Researcher: The target is a DUF488 domain-containing protein from Ferrimicrobium sp., or possibly one domain of it.

Target sequence: MTESADELTIAANLSVQRVYAASSLRPGYRVLVDRLWPRGISKETSSWDCWEKELAPSTPLRRWYHHDPERFDTFREQYQRELLLPERQTALNDLAAHAGSQRALILLTATRDLARSAALVLAYTLAPLVSSEQDERG

Starting minibinder: QEEEAEEIEELYVDAVEGVTEFAGNDKEANKIMRRFKKAMRKIREGAKGDLDEEARERIQEAMEEVYSDAMEELWDLRKRRRRRRRR

This is the structural model for those sequences.
Amino acid sequence: MTESADELTIAANLSVQRVYAASSLRPGYRVLVDRLWPRGISKETSSWDCWEKELAPSTPLRRWYHHDPERFDTFREQYQRELLLPERQTALNDLAAHAGSQRALILLTATRDLARSAALVLAYTLAPLVSSEQDERG
Amino acid sequence: QEEEAEEIEELYVDAVEGVTEFAGNDKEANKIMRRFKKAMRKIREGAKGDLDEEARERIQEAMEEVYSDAMEELWDLRKRRRRRRRR
Repeated sequence: MTESADELTIAANLSVQRVYAASSLRPGYRVLVDRLWPRGISKETSSWDCWEKELAPSTPLRRWYHHDPERFDTFREQYQRELLLPERQTALNDLAAHAGSQRALILLTATRDLARSAALVLAYTLAPLVSSEQDERG
Repeated sequence: QEEEAEEIEELYVDAVEGVTEFAGNDKEANKIMRRFKKAMRKIREGAKGDLDEEARERIQEAMEEVYSDAMEELWDLRKRRRRRRRR
């Protein structure tokens, strides 16, 4: 059985990858979205262009969750509410702008279980912004 | 016991190596590194002896937080220096 635990494709130009999956070297804008620097990664082995810890779950929420599978549904709902805050929305739009026809946005996380990760929740929040056309402003 | 002590020691060594490599020879970065090493040494001293599983997990979390804070400071410093060099 082939595991896809190291990568999840969310949209054409949006994916989530484990930071330790060196064989997943797709072209793109790589963003570390964990609050904490990944264990075992040095400056020279870091593969990300940017570290967006401000989009990570708040410290109280992260500590409450503590990667407890029984708490994931509640964690997801609470984290989604945090992402609705105005400063978070500004950061989300800035991040989504890096996803384009020539460059994918790749969210990196050290979390082992991608299916219950903050990075996956963040990716689903970004998906509408990556696919949206922002033609109403002009 | 030996395996658990090896895990904490491995985390300590990896963290110190990572911060040291990041700081390089930059004087301001080395101030961050020295503060980091002092904090890590204090945590490591608290990890000696017989610890139950919960205490060991708390020690490892503390080390990861101290490591991450230092790397964030170094990362922010590096970003600021790149921007200021263009001015």

Where is the site?

Modeller: It spans the target's loops from Arg35 to Trp51 and helical positions from Lys53 to Arg63. All structures and binding outcomes here are computed, not measured.

Researcher: The first candidate changes the binder's Glu21 to Asn, in helix 1, and Ser68 to Tyr, in helix 3. The start has no reliable pose, so their contacts are unknown. Would you expect a looser hold?

Modeller: Yes, it is predicted to loosen. This candidate has no reliable pose either, so contacts cannot explain why. The start remains the parent, our best design so far.

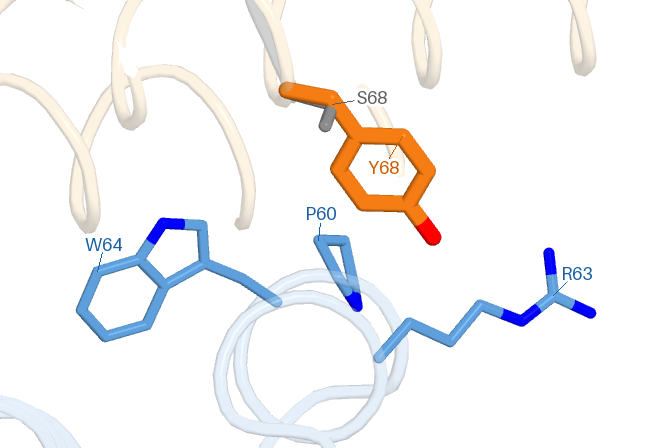
Ser68 to Tyr near target Pro60, Arg63 and Trp64, with the old binder overlaid on the new pose (old side chain gray, new orange, target blue). Each close-up shows one of several predicted models, with close polar atoms joined by dashes; the text follows the consensus of the predictions, so the two can differ.

Researcher: Do Glu61 to Ile and Glu72 to Met, both in helix 3 and without known contacts, strengthen or weaken binding?

Modeller: They are predicted to strengthen it greatly, and both enter the parent. In the now credible pose, Ile61 rests against target Thr59, Pro60 and Arg63, and Met72 against Trp51 and Lys53. Nonpolar carbon probably suits these surfaces better than carboxylates, though neither replacement can take sole credit.

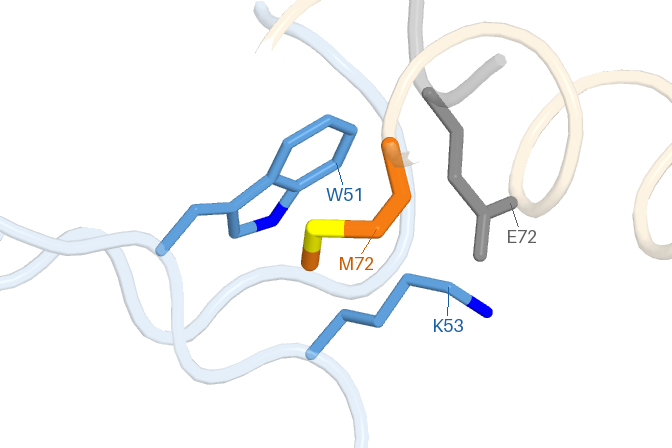
Glu72 to Met beside target Trp51 and Lys53.

Researcher: In helix 3, Asp69 forms a salt bridge with target Lys53, and Arg78 leans on target Lys43. Do Asp69 to Trp and Arg78 to Ala make a stronger binder or a weaker one?

Modeller: Neither; predicted binding is equivalent, so the parent stays. Trp69 finds no lasting partner, while Ala78 still touches Lys43. The binder's Glu65 stops packing on target Thr59, but its Arg82 gains a hydrogen bond to the Lys43 backbone, perhaps offsetting the losses.

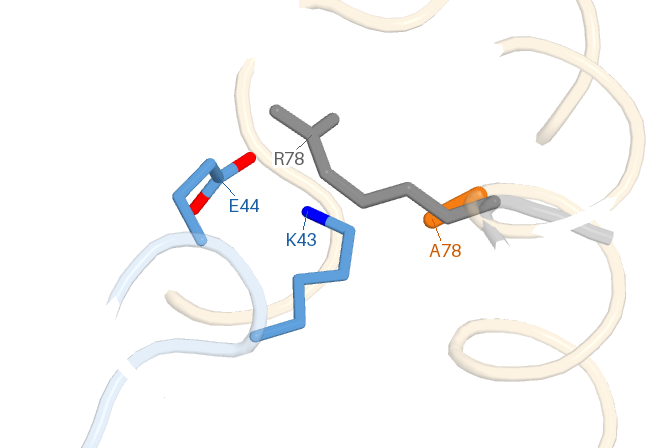
Arg78 to Ala near target Lys43 and Glu44.

Researcher: Glu21 grazes target Lys43, and Ile61 covers target Thr59, Pro60 and Arg63. Could Glu21 to Asp with Ile61 to Val boost affinity?

Modeller: No, predicted binding stays level, and neither is kept. Asp21 has no stable contact. Val61 loses Arg63 but holds Thr59 and Pro60, and the binder's Glu64 now meets Thr59. A smaller branched side chain seems sufficient.

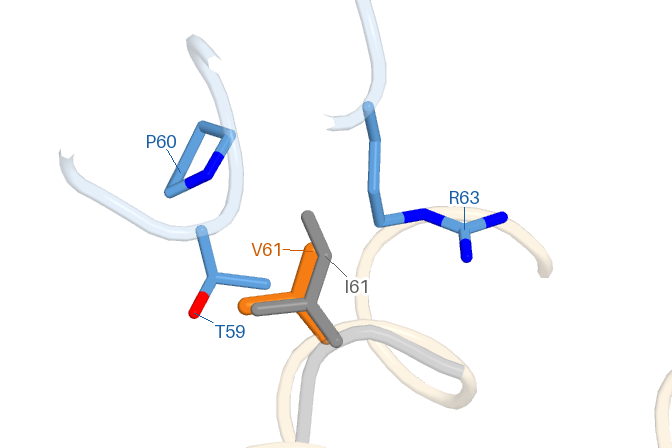
Ile61 to Val against target Thr59, Pro60 and Arg63.

Researcher: Glu64, in helix 3, touches target Leu36 and forms salt bridges with Arg62 and Arg63. Arg78 lies against target Lys43. Do Glu64 to Gln and Arg78 to Lys destabilize the association?

Modeller: Yes, it is predicted to become far less stable, with no dependable pose. I suspect the lost negative charge between the target's arginines, since position 78 has accepted alanine, but the replacements come together.

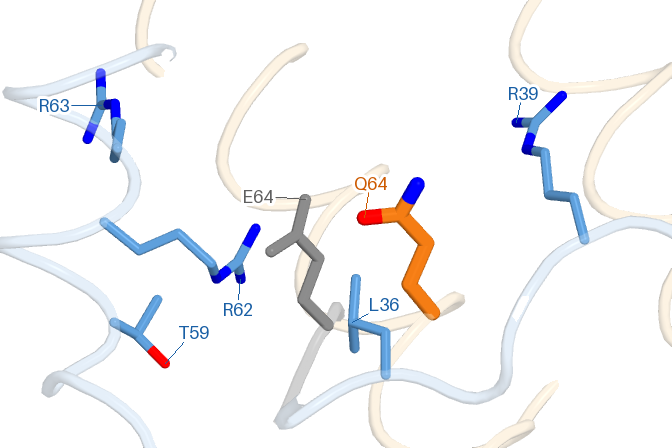
Glu64 to Gln among target Leu36, Arg62 and Arg63.

Researcher: In helix 3, Glu65 hydrogen-bonds to target Thr59, and Ser68 to target Lys53 and the Arg35 backbone. Should Glu65 to Gln and Ser68 to Trp go into affinity maturation?

Modeller: No; they are predicted to undermine binding severely, and the pose becomes uncertain. Tryptophan may be too bulky for serine's polar niche, although Gln65 could contribute.

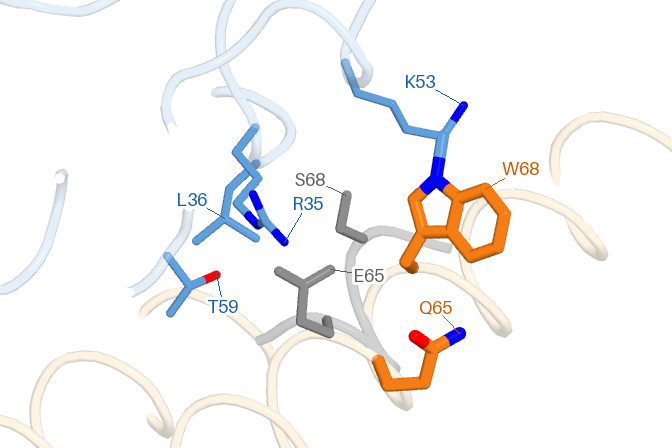
Ser68 to Trp and Glu65 to Gln near target Arg35, Lys53 and Thr59.

Researcher: Phe22, in helix 1, nestles against target Trp37 and Lys43, and its backbone hydrogen-bonds to Lys43. Would Phe22 to Lys loosen the hold?

Modeller: Yes, sharply in the prediction. Lys22 still touches both residues, but the hydrogen bond disappears. A flexible, positive chain probably substitutes poorly for a flat ring beside tryptophan and another lysine.

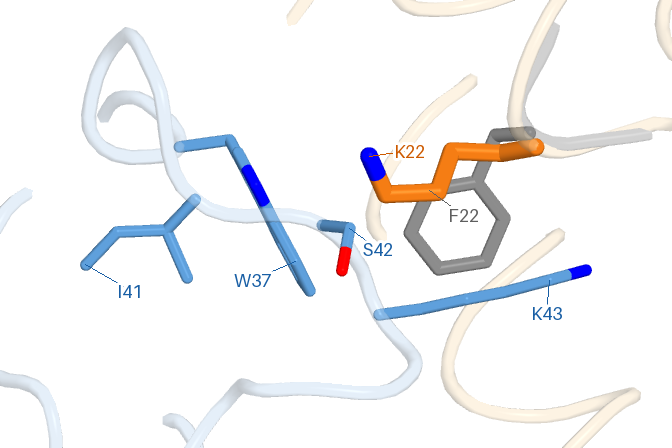
Phe22 to Lys beside target Trp37 and Lys43.

Researcher: Take Glu21 to Asp, at the fringe of target Lys43, with Phe22 to Leu, at the contact with target Trp37 and Lys43. Is binding strengthened or weakened?

Modeller: It is predicted to weaken greatly, leaving no trustworthy pose. Asp21 appeared in a neutral candidate, so suspicion falls on Leu22. Hydrophobicity without a ring may be insufficient.

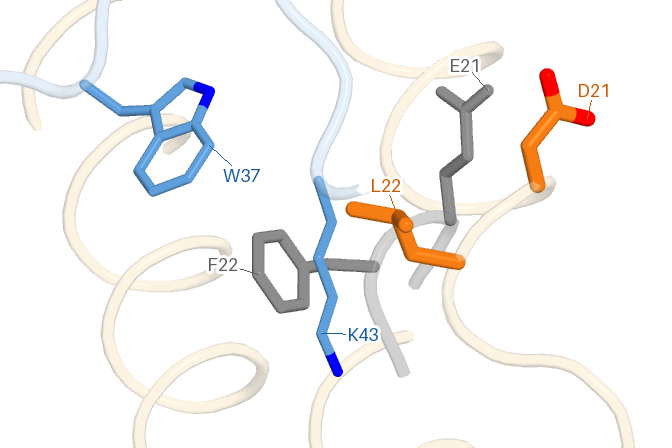
Phe22 to Leu and Glu21 to Asp near target Trp37 and Lys43.

Researcher: Phe22 to Glu alters that same contact, and Lys79 to His, in helix 3, alters a hydrogen-bond donor to the target's Asp49 backbone. Stronger or weaker than the parent?

Modeller: Much weaker by prediction, and no pose is convincing. A charge complementary to Lys43 apparently cannot make up for the ring, though the shorter His79 may share the blame.

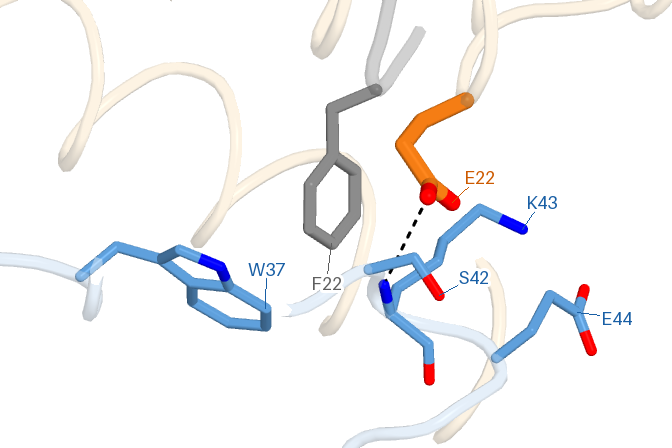
Phe22 to Glu near target Trp37, Lys43 and Glu44.

Researcher: Could Phe22 to Leu, by target Trp37 and Lys43, raise affinity alongside Ile61 to Ala, by target Thr59, Pro60 and Arg63?

Modeller: No, predicted binding falls steeply, and the binder has no settled placement. Both replacements remove nonpolar surface, plausibly weakening two separate patches. The parent stands.

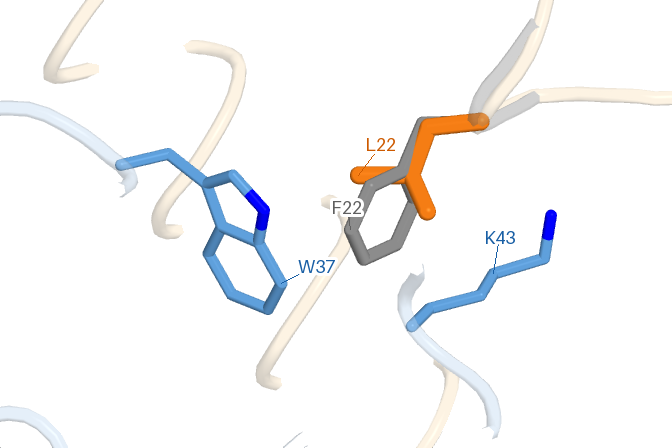
Phe22 to Leu near target Trp37 and Lys43, with the variant overlaid on the earlier pose.

Researcher: Gly18, in helix 1, has no regular partner, while Met72 lies on target Trp51 and Lys53. Do Gly18 to Gln and Met72 to Lys make the association less stable?

Modeller: No, it is predicted to become more stable, and both join the parent. Gln18 brushes target Arg39, and Lys72 retains methionine's partners, while the binder's Glu57 loses packing on target Arg63. These contacts hardly explain the gain. Glutamine may steady the helix, or lysine's charge may suit the tryptophan ring.

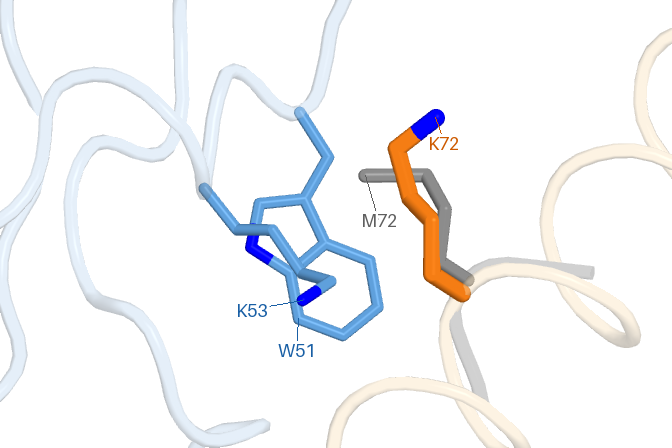
Met72 to Lys against target Trp51 and Lys53.

Researcher: Phe22 still has its packing with target Trp37 and Lys43 and its backbone hydrogen bond. Should Phe22 to Tyr go into affinity maturation?

Modeller: Yes; it is predicted to boost binding, and becomes the parent. Tyr22 preserves all those contacts, consistent with a preference for an aromatic ring. No new contact accounts for the hydroxyl's benefit.

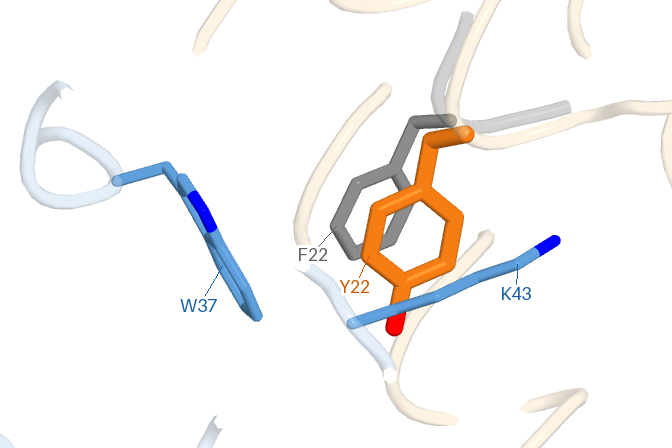
Phe22 to Tyr beside target Trp37 and Lys43.

Researcher: Glu64 bridges target Arg62 and Arg63. Trp75, in helix 3, spreads across target Trp37, Trp48, Asp49, Cys50 and Trp51. Would Glu64 to Asp with Trp75 to Arg loosen the hold?

Modeller: Yes, drastically in the prediction, and confidence in the pose is lost. Aspartate keeps the charge but may lack the reach, while arginine may fit the aromatic patch poorly. Either could be responsible.

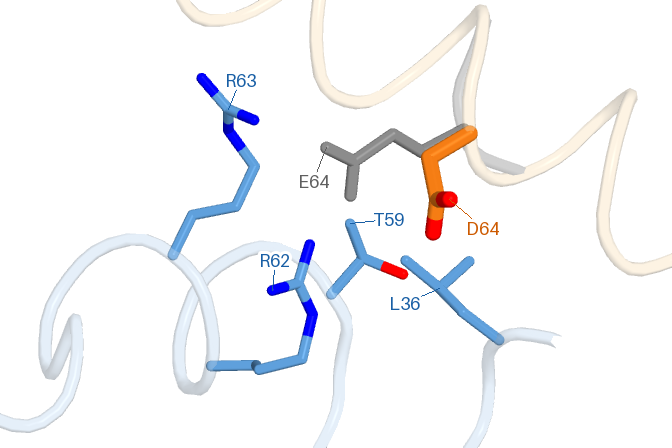
Glu64 to Asp near target Leu36, Arg62 and Arg63, with the variant overlaid on the earlier pose.

Researcher: What about Trp75 to Tyr on that patch, with Arg78 to Phe, where arginine sits against the like-charged target Lys43? Does binding strengthen or weaken?

Modeller: Neither; predicted binding is about the same, so the parent stays. Tyr75 keeps the target's three tryptophans but loses Asp49 and Cys50, and the binder's Ser68 stops packing on target Arg35. Phe78 touches Lys43 without the repulsion, for no net gain.

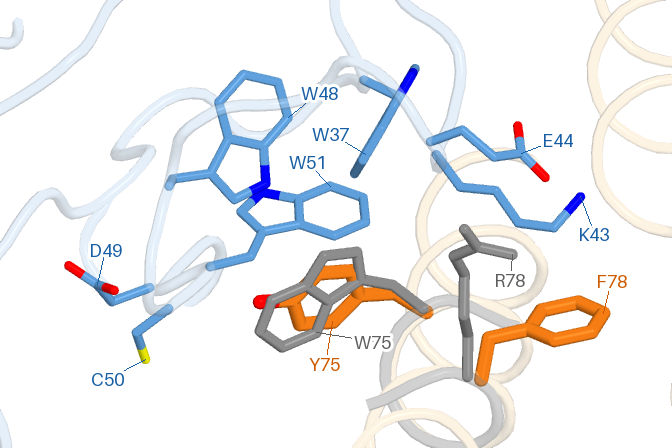
Trp75 to Tyr and Arg78 to Phe near target Trp37, Lys43, Trp48 and Trp51.

Researcher: Tyr67, in helix 3, covers target Leu36, and Trp75 spans the tryptophan patch. Do Tyr67 to Gln and Trp75 to Met give a stronger or weaker binder?

Modeller: A far weaker one, as modelled. Gln67 scarcely reaches Leu36, and Met75 keeps only Trp51. The binder's Gln18 gains packing and a hydrogen bond to the backbone of target Trp37, apparently too little to replace two rings.

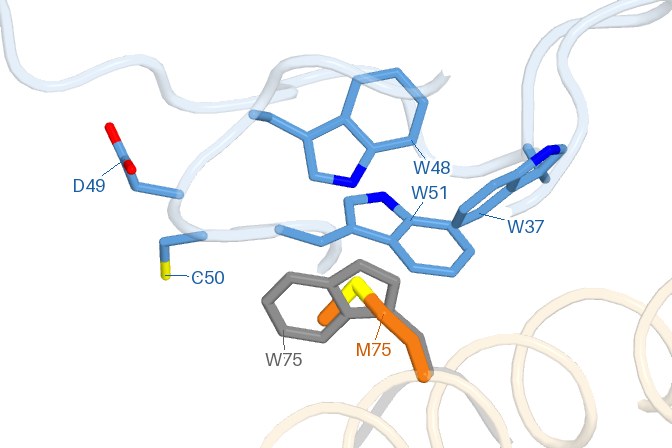
Trp75 to Met beside target Trp37, Trp48 and Trp51.

Researcher: Could Trp75 to Tyr alone, at the contact with target Trp37 and Trp48 through Trp51, boost affinity?

Modeller: No, predicted binding stays level, and Trp75 remains. Tyrosine again reaches all three tryptophans, while the binder's Ser68 loses its packing on target Arg35. Aromatic coverage seems to matter more than touching Asp49 and Cys50.

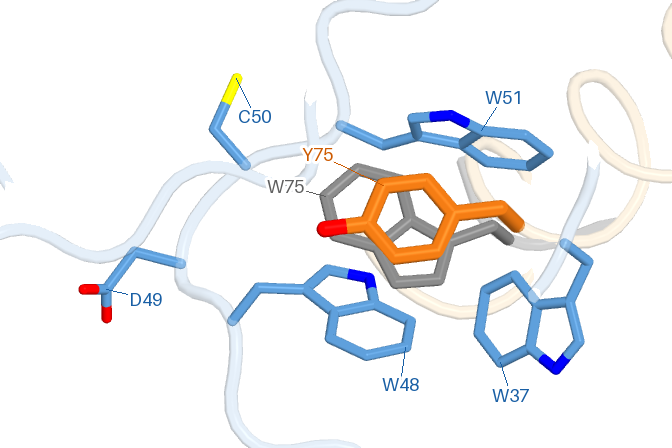
Trp75 to Tyr among target Trp37, Trp48 and Trp51.

Researcher: Glu64 meets target Leu36, Arg62 and Arg63, and Met71, in helix 3, meets target Trp37 and Trp51. Do Glu64 to Tyr and Met71 to Val destabilize the association?

Modeller: Yes, the predicted loss is large, with no reliable pose. Tyrosine cannot form the salt bridges, and valine may be too short for the tryptophans. Their effects cannot be separated.

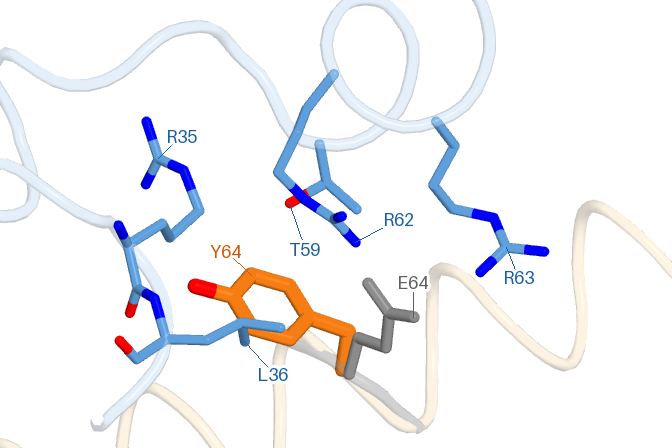
Glu64 to Tyr near target Leu36, Arg62 and Arg63, with the variant overlaid on the earlier pose.

Researcher: Which design is best overall?

Modeller: The parent carrying Gln18, Tyr22, Ile61 and Lys72. It is predicted to bind far better than the start, with a confidently modelled interface.

Final sequence: QEEEAEEIEELYVDAVEQVTEYAGNDKEANKIMRRFKKAMRKIREGAKGDLDEEARERIQIAMEEVYSDAMKELWDLRKRRRRRRRR

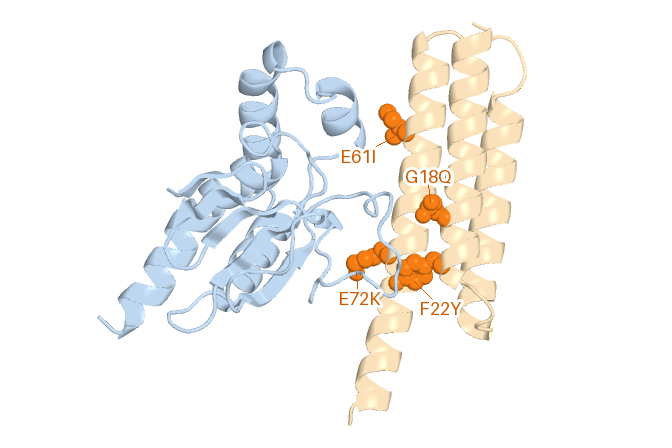
The whole final complex, target pale blue and binder pale orange, with side chains that differ from the start as orange spheres.

Researcher: What does this target want from a binder?

Modeller: The predictions favor aromatic rings against its tryptophans: tyrosine, ahead of phenylalanine, at binder position 22, and tryptophan or tyrosine at 75. Met71 and Lys72 lay long chains against target Trp51, and Tyr67 covers target Leu36. Position 61 suits isoleucine or valine against target Thr59 and Pro60.

They also favor keeping Glu64 for the target's Arg62 and Arg63, and the hydrogen bonds of the binder's Glu65, Ser68 and Lys79, while position 78 seems tolerant. They argue against losing the ring at 22 or 75, crowding 68 or replacing Glu64, though apart from Phe22 to Lys, those warnings rest on paired replacements.